The target is a Halobacterial output domain-containing protein from Propionibacterium freudenreichii, possibly just one domain of it: MNTNTFSTRGQAIASITDAIEAGGAVTDAAAEYDLDAIANELVTLHSEETPEGATIFSSFCFSIDADEDTFWATAEAHELTSS

The starting binder is a nanobody: QVQLQESGGGLVQAGGSLRLSCAASGRIYHPYGRGWYRQAPGKEREFVATIGVLGTTYYADSVKGRFTISRDNAKNTVYLQMNSLKPEDTAVYYCAAMTYSGGRLDYDNEEYYDYWGQGTQVTVSS

Backbone model:
């Protein structure tokens, strides 16, 4: 319940979208931010292994590893701006 | 100039349910979290639940498994679904918003919440 994990990368990106839009100041996060670039920095793919070191294929999940300050700093670094 | 408006409080029998709403007026740039505190007569205000901007939820031990916090961005509103209510849940419930961090967040530290609503009364009868 208190984990920030997802079954797919797309769900992780949807969570990033929700975060950017949560204050009502941004209504279309994809128009203002490079969401893939943000996800590349903040989303981590995890898997479990057996005690022998083999990957448990069905255990893959994605997480967002950032506190709020890091999240906003990363998002601002990837604003879509015209030159 | 963000204002928080609570609604959904009232009188309910023990074992019943209520859903509180916290609508925000105005725009919050770089939101960090929004949550709920409560204060019973003669007691200090205590943390109930918060949803962080990244969707992570935090609950006081006394409400875990009974209360659920959620967010609706289109309505700029946060909800607290309260199930299996007990007389001990009787209190004024305050919505609060966190719009900055002074470091690693303590969602249960009320000093980090810079906007507060006026409160809504919840009374649970036995």
């Amino acid at each position: 319940m208190n984990t920030n994990t997802f079954s797919t990368r797309g769900q992780a990106i949807a969570s990033i979208t929700d975060a950017i839009e949560a204050g009502g100041a941004v209504t279309d996060a994809a128009a203002e931010y490079d969401l893939d670039a943000i996800a590349n920095e903040l989303v981590t793919l995890h898997s479990e292994e057996t005690p022998e070191g083999a990957t448990i294929f069905s255990s893959f999940c994605f997480s967002i590893d950032a506190d709020e300050d890091t999240f906003w700093a990363t998002a601002e670094a990837h604003e879509l701006t015209s030159s | 100039q963000v204002q928080l408006q609570e609604s959904g409080g009232g009188l309910v029998q023990a074992g019943g349910s209520l859903r509180l709403s916290c609508a925000a007026s105005g725009r919050i740039y770089h939101p960090y979290g929004r949550g709920w505190y409560r204060q019973a007569p003669g007691k200090e205000r205590e943390f109930v639940a918060t949803i962080g901007v990244l969707g992570t939820t935090y609950y006081a031990d006394s409400v875990k498994g009974r209360f659920t916090i959620s967010r609706d961005n289109a309505k700029n509103t946060v909800y607290l679904q309260m199930n299996s209510l007990k007389p001990e849940d009787t209190a004024v419930y305050y919505c609060a918003a966190m719009t900055y961090s002074g470091g690693r967040l303590d969602y249960d530290n009320e000093e980090y919440y810079d906007y507060w609503g006026q409160g809504t009364q919840v009374t649970v009868s036995s």

The site combines small target residues (A19, A22, G23, G24, A25), aromatics (F71, W72) and acids (E68, D69, E76). The nanobody's CDR1 lies along the target's 22–25 loop and W72, CDR2 reaches A19 and F71, and CDR3 meets E68. Numbering is sequential along each chain, with no antibody scheme. All structures and binding effects here are predicted by a model, not measured in experiments.

What happens when the starting binder receives T56->N and G103->H?

Result: Predicted binding is stronger, and both changes are kept. In CDR2, T56 rests against target N2, whereas the N56 amide hydrogen-bonds to target E68. Position 103 in CDR3 only grazes target D69 either way. Binder Y100 also gains contact with target W72 and E76, though some contacts elsewhere disappear. Neither change can be credited alone.

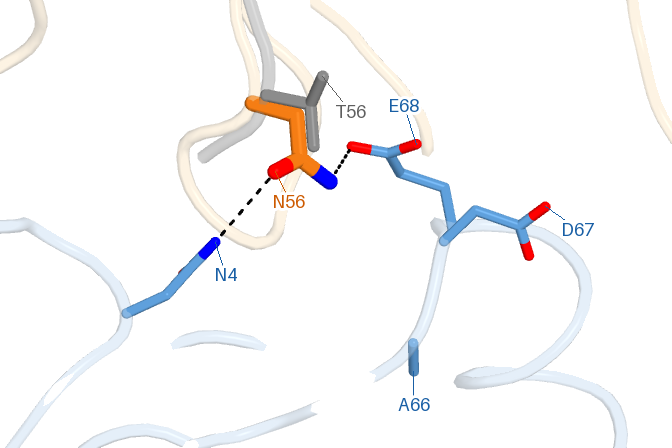
T56->N with the old binder overlaid on the new pose, showing the old side chain in gray, the new in orange, and target N4, A66, D67 and E68 in blue. These views use one predicted model apiece and draw its polar contacts as dashes; the text counts only contacts that most of the models share.

How do I28->V and H30->W in CDR1 compare with this best design so far?

Result: The mutant's predicted binding is far weaker, so it is dropped. It has no reliable placement on the target. H30 hydrogen-bonds to target Y33 and E76, and a bulky tryptophan may not fit that arrangement.

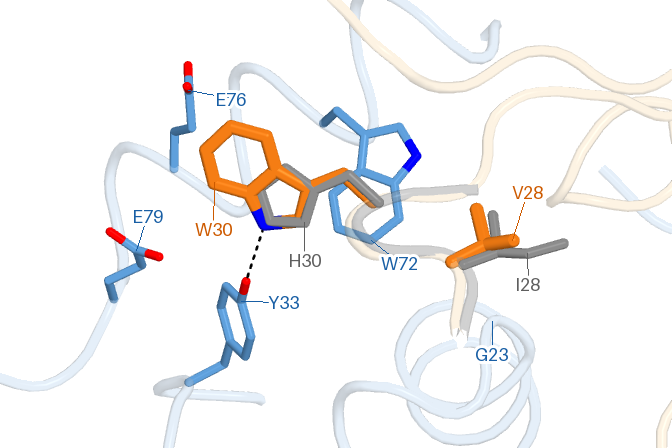
I28->V and H30->W near target G23, Y33, W72 and E76.

What do L54->H in CDR2 and Y100->K in CDR3 do?

Result: They make predicted binding far weaker and are discarded. No dependable pose emerges. L54 normally lies against target A66 and F71, and Y100 against target D69, W72 and E76, so polar replacements may sacrifice useful packing.

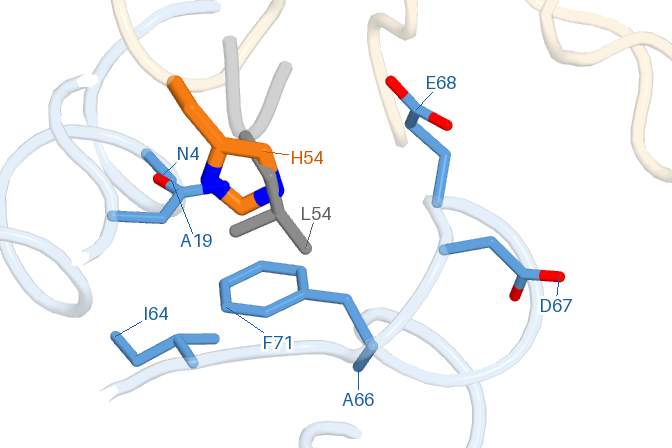
L54->H near target I64, A66 and F71.

What if the same positions take L54->K and Y100->M?

Result: Again predicted binding is far weaker, and neither change stays. The pose is uncertain. A charge beside target F71 could be costly, as could losing the tyrosine ring.

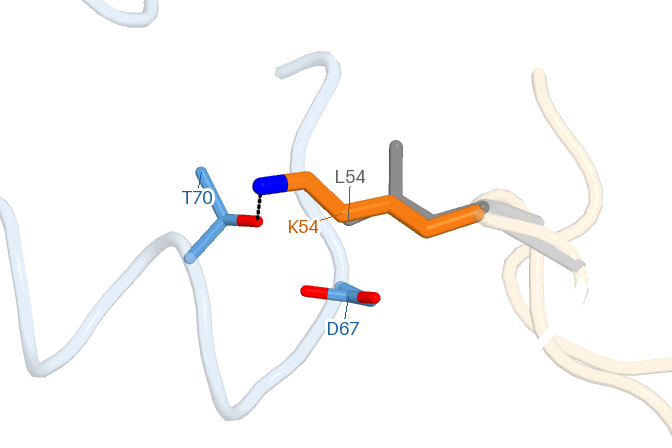
L54->K in an overlay with target D67 and T70.

How does the pair I28->W and Y100->L fare?

Result: Predicted binding is weaker, and the pair is set aside. W28 preserves the backbone hydrogen bond to target G23, but L100 loses tyrosine's hold on target D69, W72 and E76. That lost packing is the likelier cause.

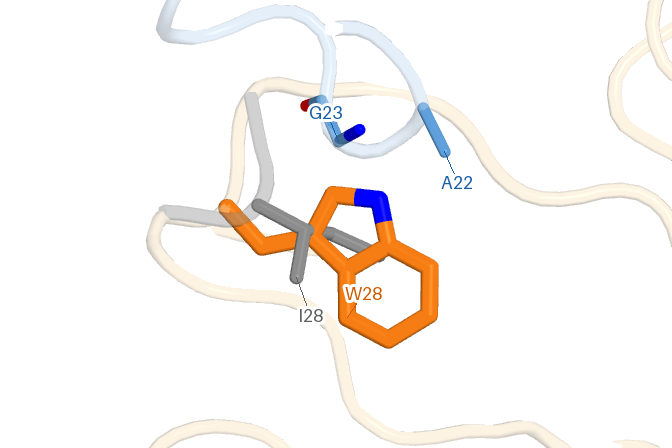
I28->W beside target A22 and G23.

What follows from I28->S together with Y107->R in CDR3?

Result: With far weaker predicted binding, this mutant is dropped. It cannot be placed reliably. The changes remove isoleucine's packing against target G23 and the tyrosine that hydrogen-bonds to target E68; positive charge apparently does not compensate.

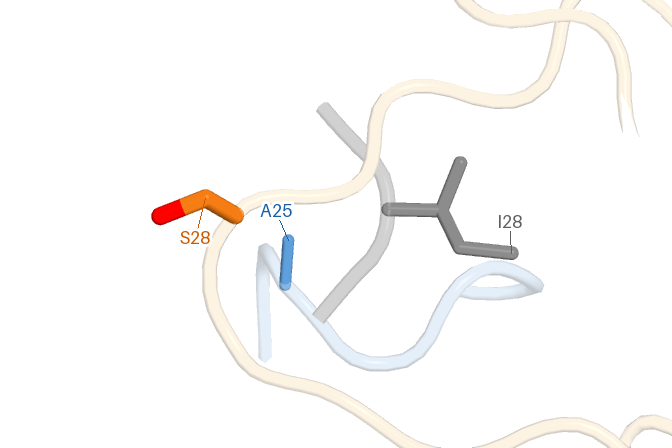
I28->S in an overlay with target A25.

What is the effect of R27->L in CDR1 and R104->G in CDR3?

Result: Predicted binding is weaker, so both arginines stay. L27 still touches target G24 and A25, but G104 gives up arginine's packing and backbone hydrogen bond with target D69. A flexible, uncharged glycine probably suits this acidic patch less well.

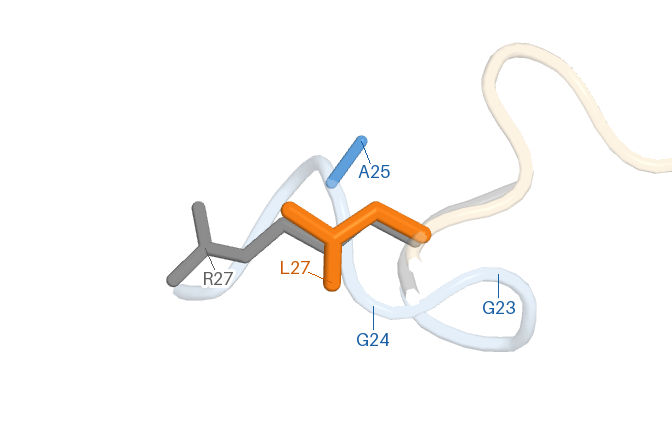
R27->L near target G23, G24 and A25.

How does CDR2 respond to V53->I and Y58->G?

Result: The changes give weaker predicted binding and are not kept. I53 stays against target A19 and trades packing on target E68 for a backbone hydrogen bond. G58 loses tyrosine's hydrogen bond to that same acid, which may account for the decline.

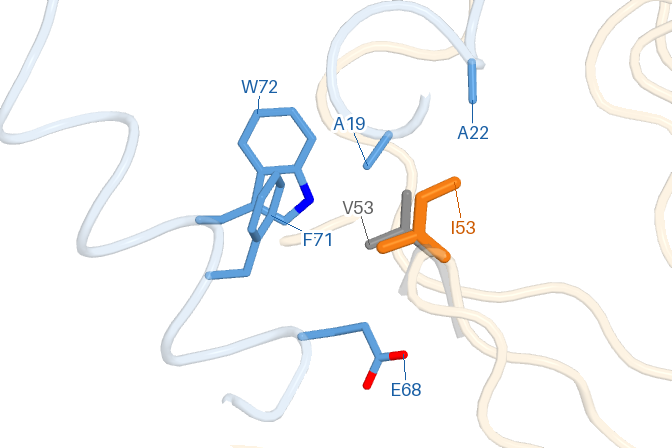
V53->I among target A19, E68, F71 and W72.

What about H30->D and Y32->W in CDR1?

Result: Predicted binding is far weaker, and the best design so far stands. No pose is trustworthy. Aspartate would plausibly repel target E76, while tryptophan may crowd the place where Y32 meets target E68 and D69.

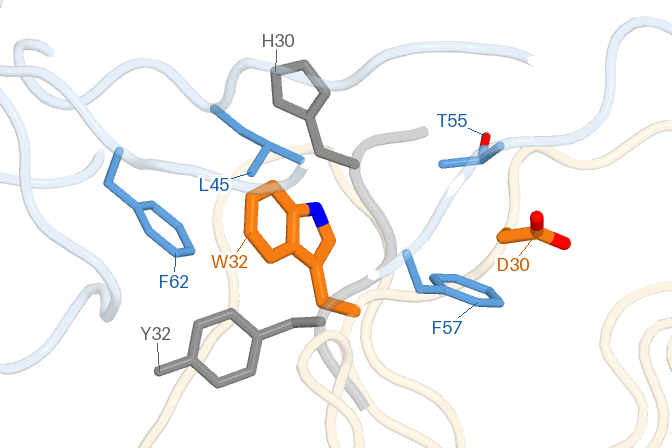
H30->D and Y32->W in an overlay with target L45, T55, F57 and F62.

What comes of P31->I in CDR1 with H103->S?

Result: This mutant shows weaker predicted binding and is dropped. I31 keeps contact with target A22 and the backbone hydrogen bond to target W72, but loses proline's packing on target G23 and W72. S103, like histidine, only brushes target D69. Binder H30 and N56 lose hydrogen bonds to target Y33 and E68, respectively, suggesting a wider shift.

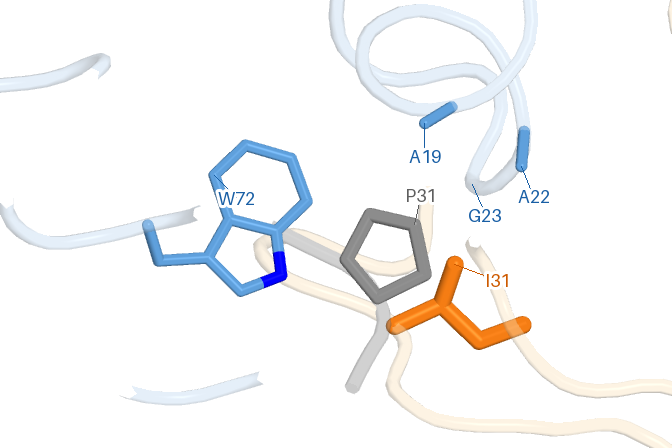
P31->I near target A22, G23 and W72.

How do Y29->R and H30->R in CDR1 perform?

Result: Predicted binding is stronger, making this the best design so far. R29 retains contact with target A25 and adds a salt bridge to target E32. R30 stays against target W72 and exchanges histidine's hydrogen bonds for salt bridges to target E76 and E79. Long, positive side chains seem well matched to these acids.

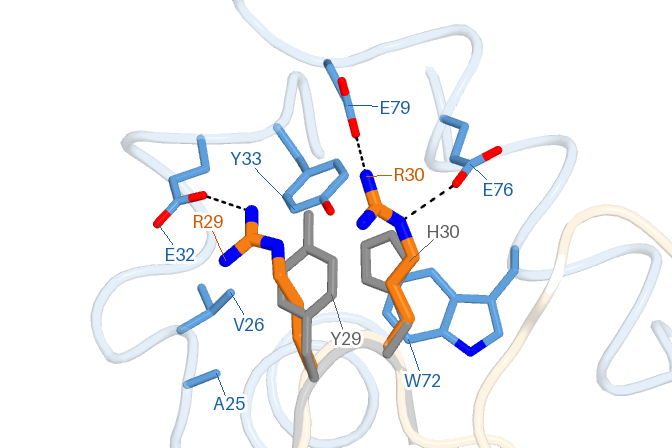
Y29->R and H30->R with target A25, E32, W72, E76 and E79.

What happens with R30->G and V53->A?

Result: Far weaker predicted binding rules this mutant out. G30 loses the salt bridges to target E76 and E79 and hardly reaches target W72. A53 makes a backbone hydrogen bond to target E68 but loses valine's packing there and on target A19. Both replacements are probably too small.

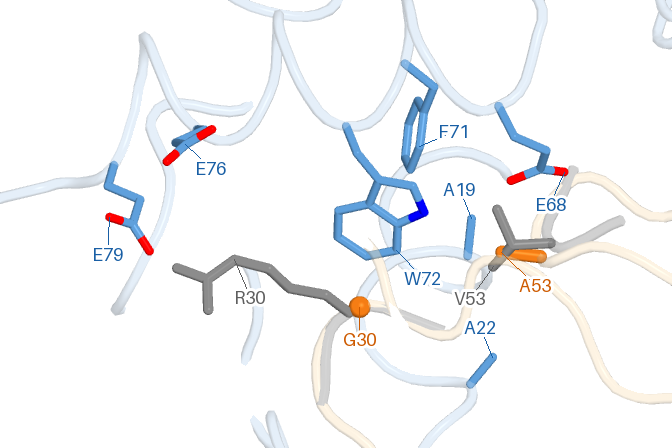
R30->G and V53->A with target A19, E68, W72, E76 and E79.

What does P31->I do alongside Y112->D in CDR3?

Result: Here predicted binding is stronger, and both changes carry forward. I31 keeps proline's contacts with target A22 and G23 and its backbone hydrogen bond to target W72, though it no longer packs against that ring. Position 112 has no lasting target contact before or after. The contacts do not explain the gain, and both the partner change and the background differ from the earlier P31->I mutant.

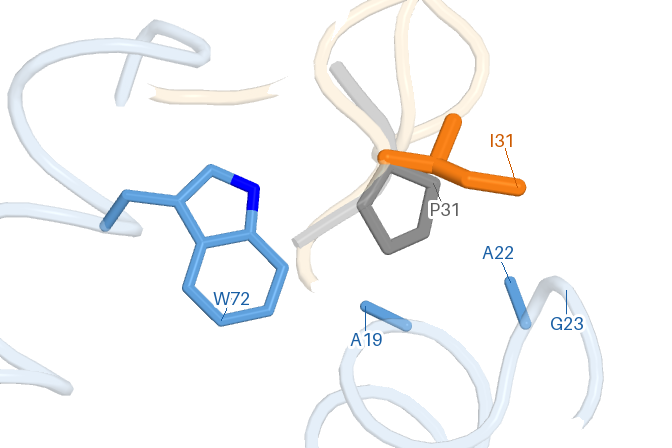
P31->I beside target A19, A22, G23 and W72.

How do I28->T and R30->I compare with that design?

Result: Predicted binding is far weaker, so neither is adopted. The pose is unresolved, but isoleucine cannot form arginine's salt bridges to target E76 and E79, a likely cost.

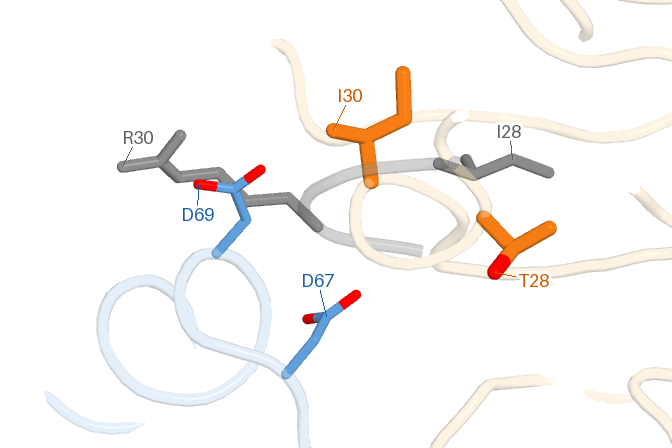
I28->T and R30->I in an overlay with target D67 and D69.

What is the outcome of I31->L with Y100->D?

Result: The pair has weaker predicted binding and is discarded. L31 reproduces isoleucine's contacts, whereas D100 lets go of target D69, W72 and E76, plausibly because it lacks a ring and repels the acids. Binder N56 and Y58 also lose their hydrogen bonds to target E68.

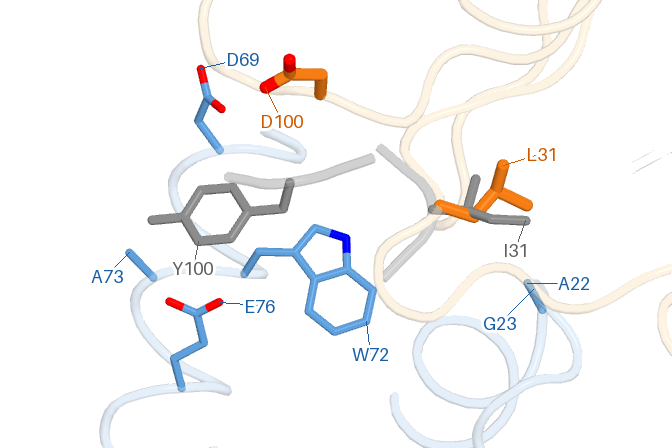
I31->L and Y100->D with target A22, G23, D69, W72 and E76.

Where do R29->G and Y100->R lead?

Result: Predicted binding is weaker, leaving the best design so far in place. G29 gains a backbone hydrogen bond to target G23 but loses the salt bridge to target E32. Despite the nearby acids, R100 finds no stable contact to replace tyrosine's packing.

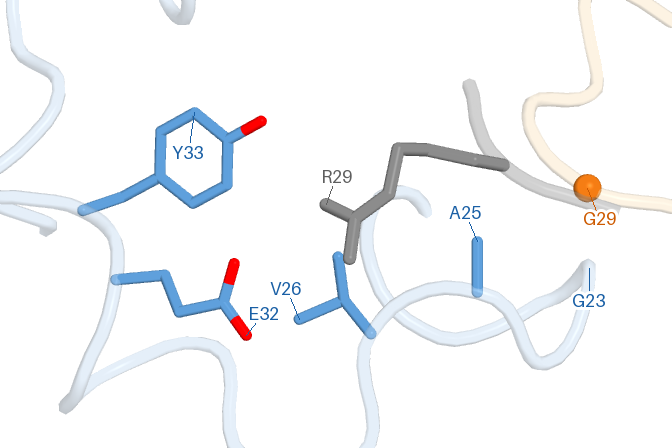
R29->G near target G23, A25 and E32.

What do R29->M and I31->E bring?

Result: They bring weaker predicted binding and are dropped. M29 loses the salt bridge to target E32 and only skims target A25. E31 hydrogen-bonds to the backbone of target G23 but leaves target A22. A less positive CDR1 may suit this acidic surface poorly.

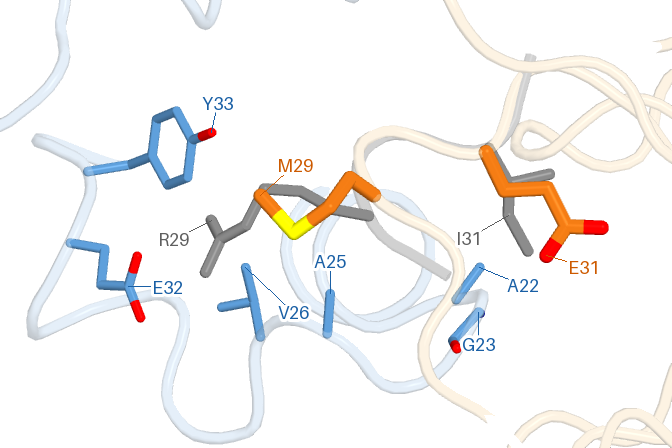
R29->M and I31->E with target A22, G23, A25 and E32.

The best design overall carries Y29->R, H30->R, P31->I, T56->N, G103->H and Y112->D. Its predicted binding is far stronger than the starting binder's, with moderate confidence in the modelled interface.

Its sequence is: QVQLQESGGGLVQAGGSLRLSCAASGRIRRIYGRGWYRQAPGKEREFVATIGVLGNTYYADSVKGRFTISRDNAKNTVYLQMNSLKPEDTAVYYCAAMTYSGHRLDYDNEEDYDYWGQGTQVTVSS

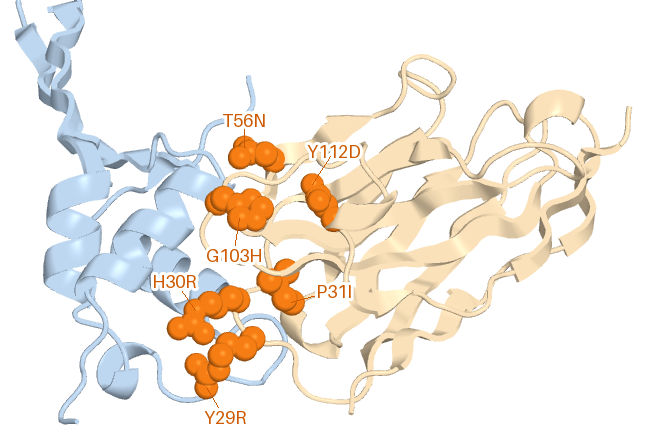
The final complex, with the target pale blue, the binder pale orange and side chains that differ from the start as orange spheres.

Because the changes come in pairs, preferences at single positions are inferences. In CDR1, the predictions favor long, positive side chains: R29 facing target E32, and R30 facing target E76 and E79. They also favor keeping I28, whose backbone bonds to target G23, and a nonpolar residue at 31 against target A22 and G23.

In CDR2 and CDR3, they favor nonpolar V53 and L54 against target A19 and F71, hydrogen-bond donors N56, Y58 and Y107 around target E68, R104 by target D67 and D69, and the Y100 ring on target W72. They argue against acids at binder positions 30, 31 and 100, polar replacements at 54, and trimming contact residues to glycine. Positive charge appears useful where it reaches a specific acid, but not as a substitute for the tyrosines at 100 and 107.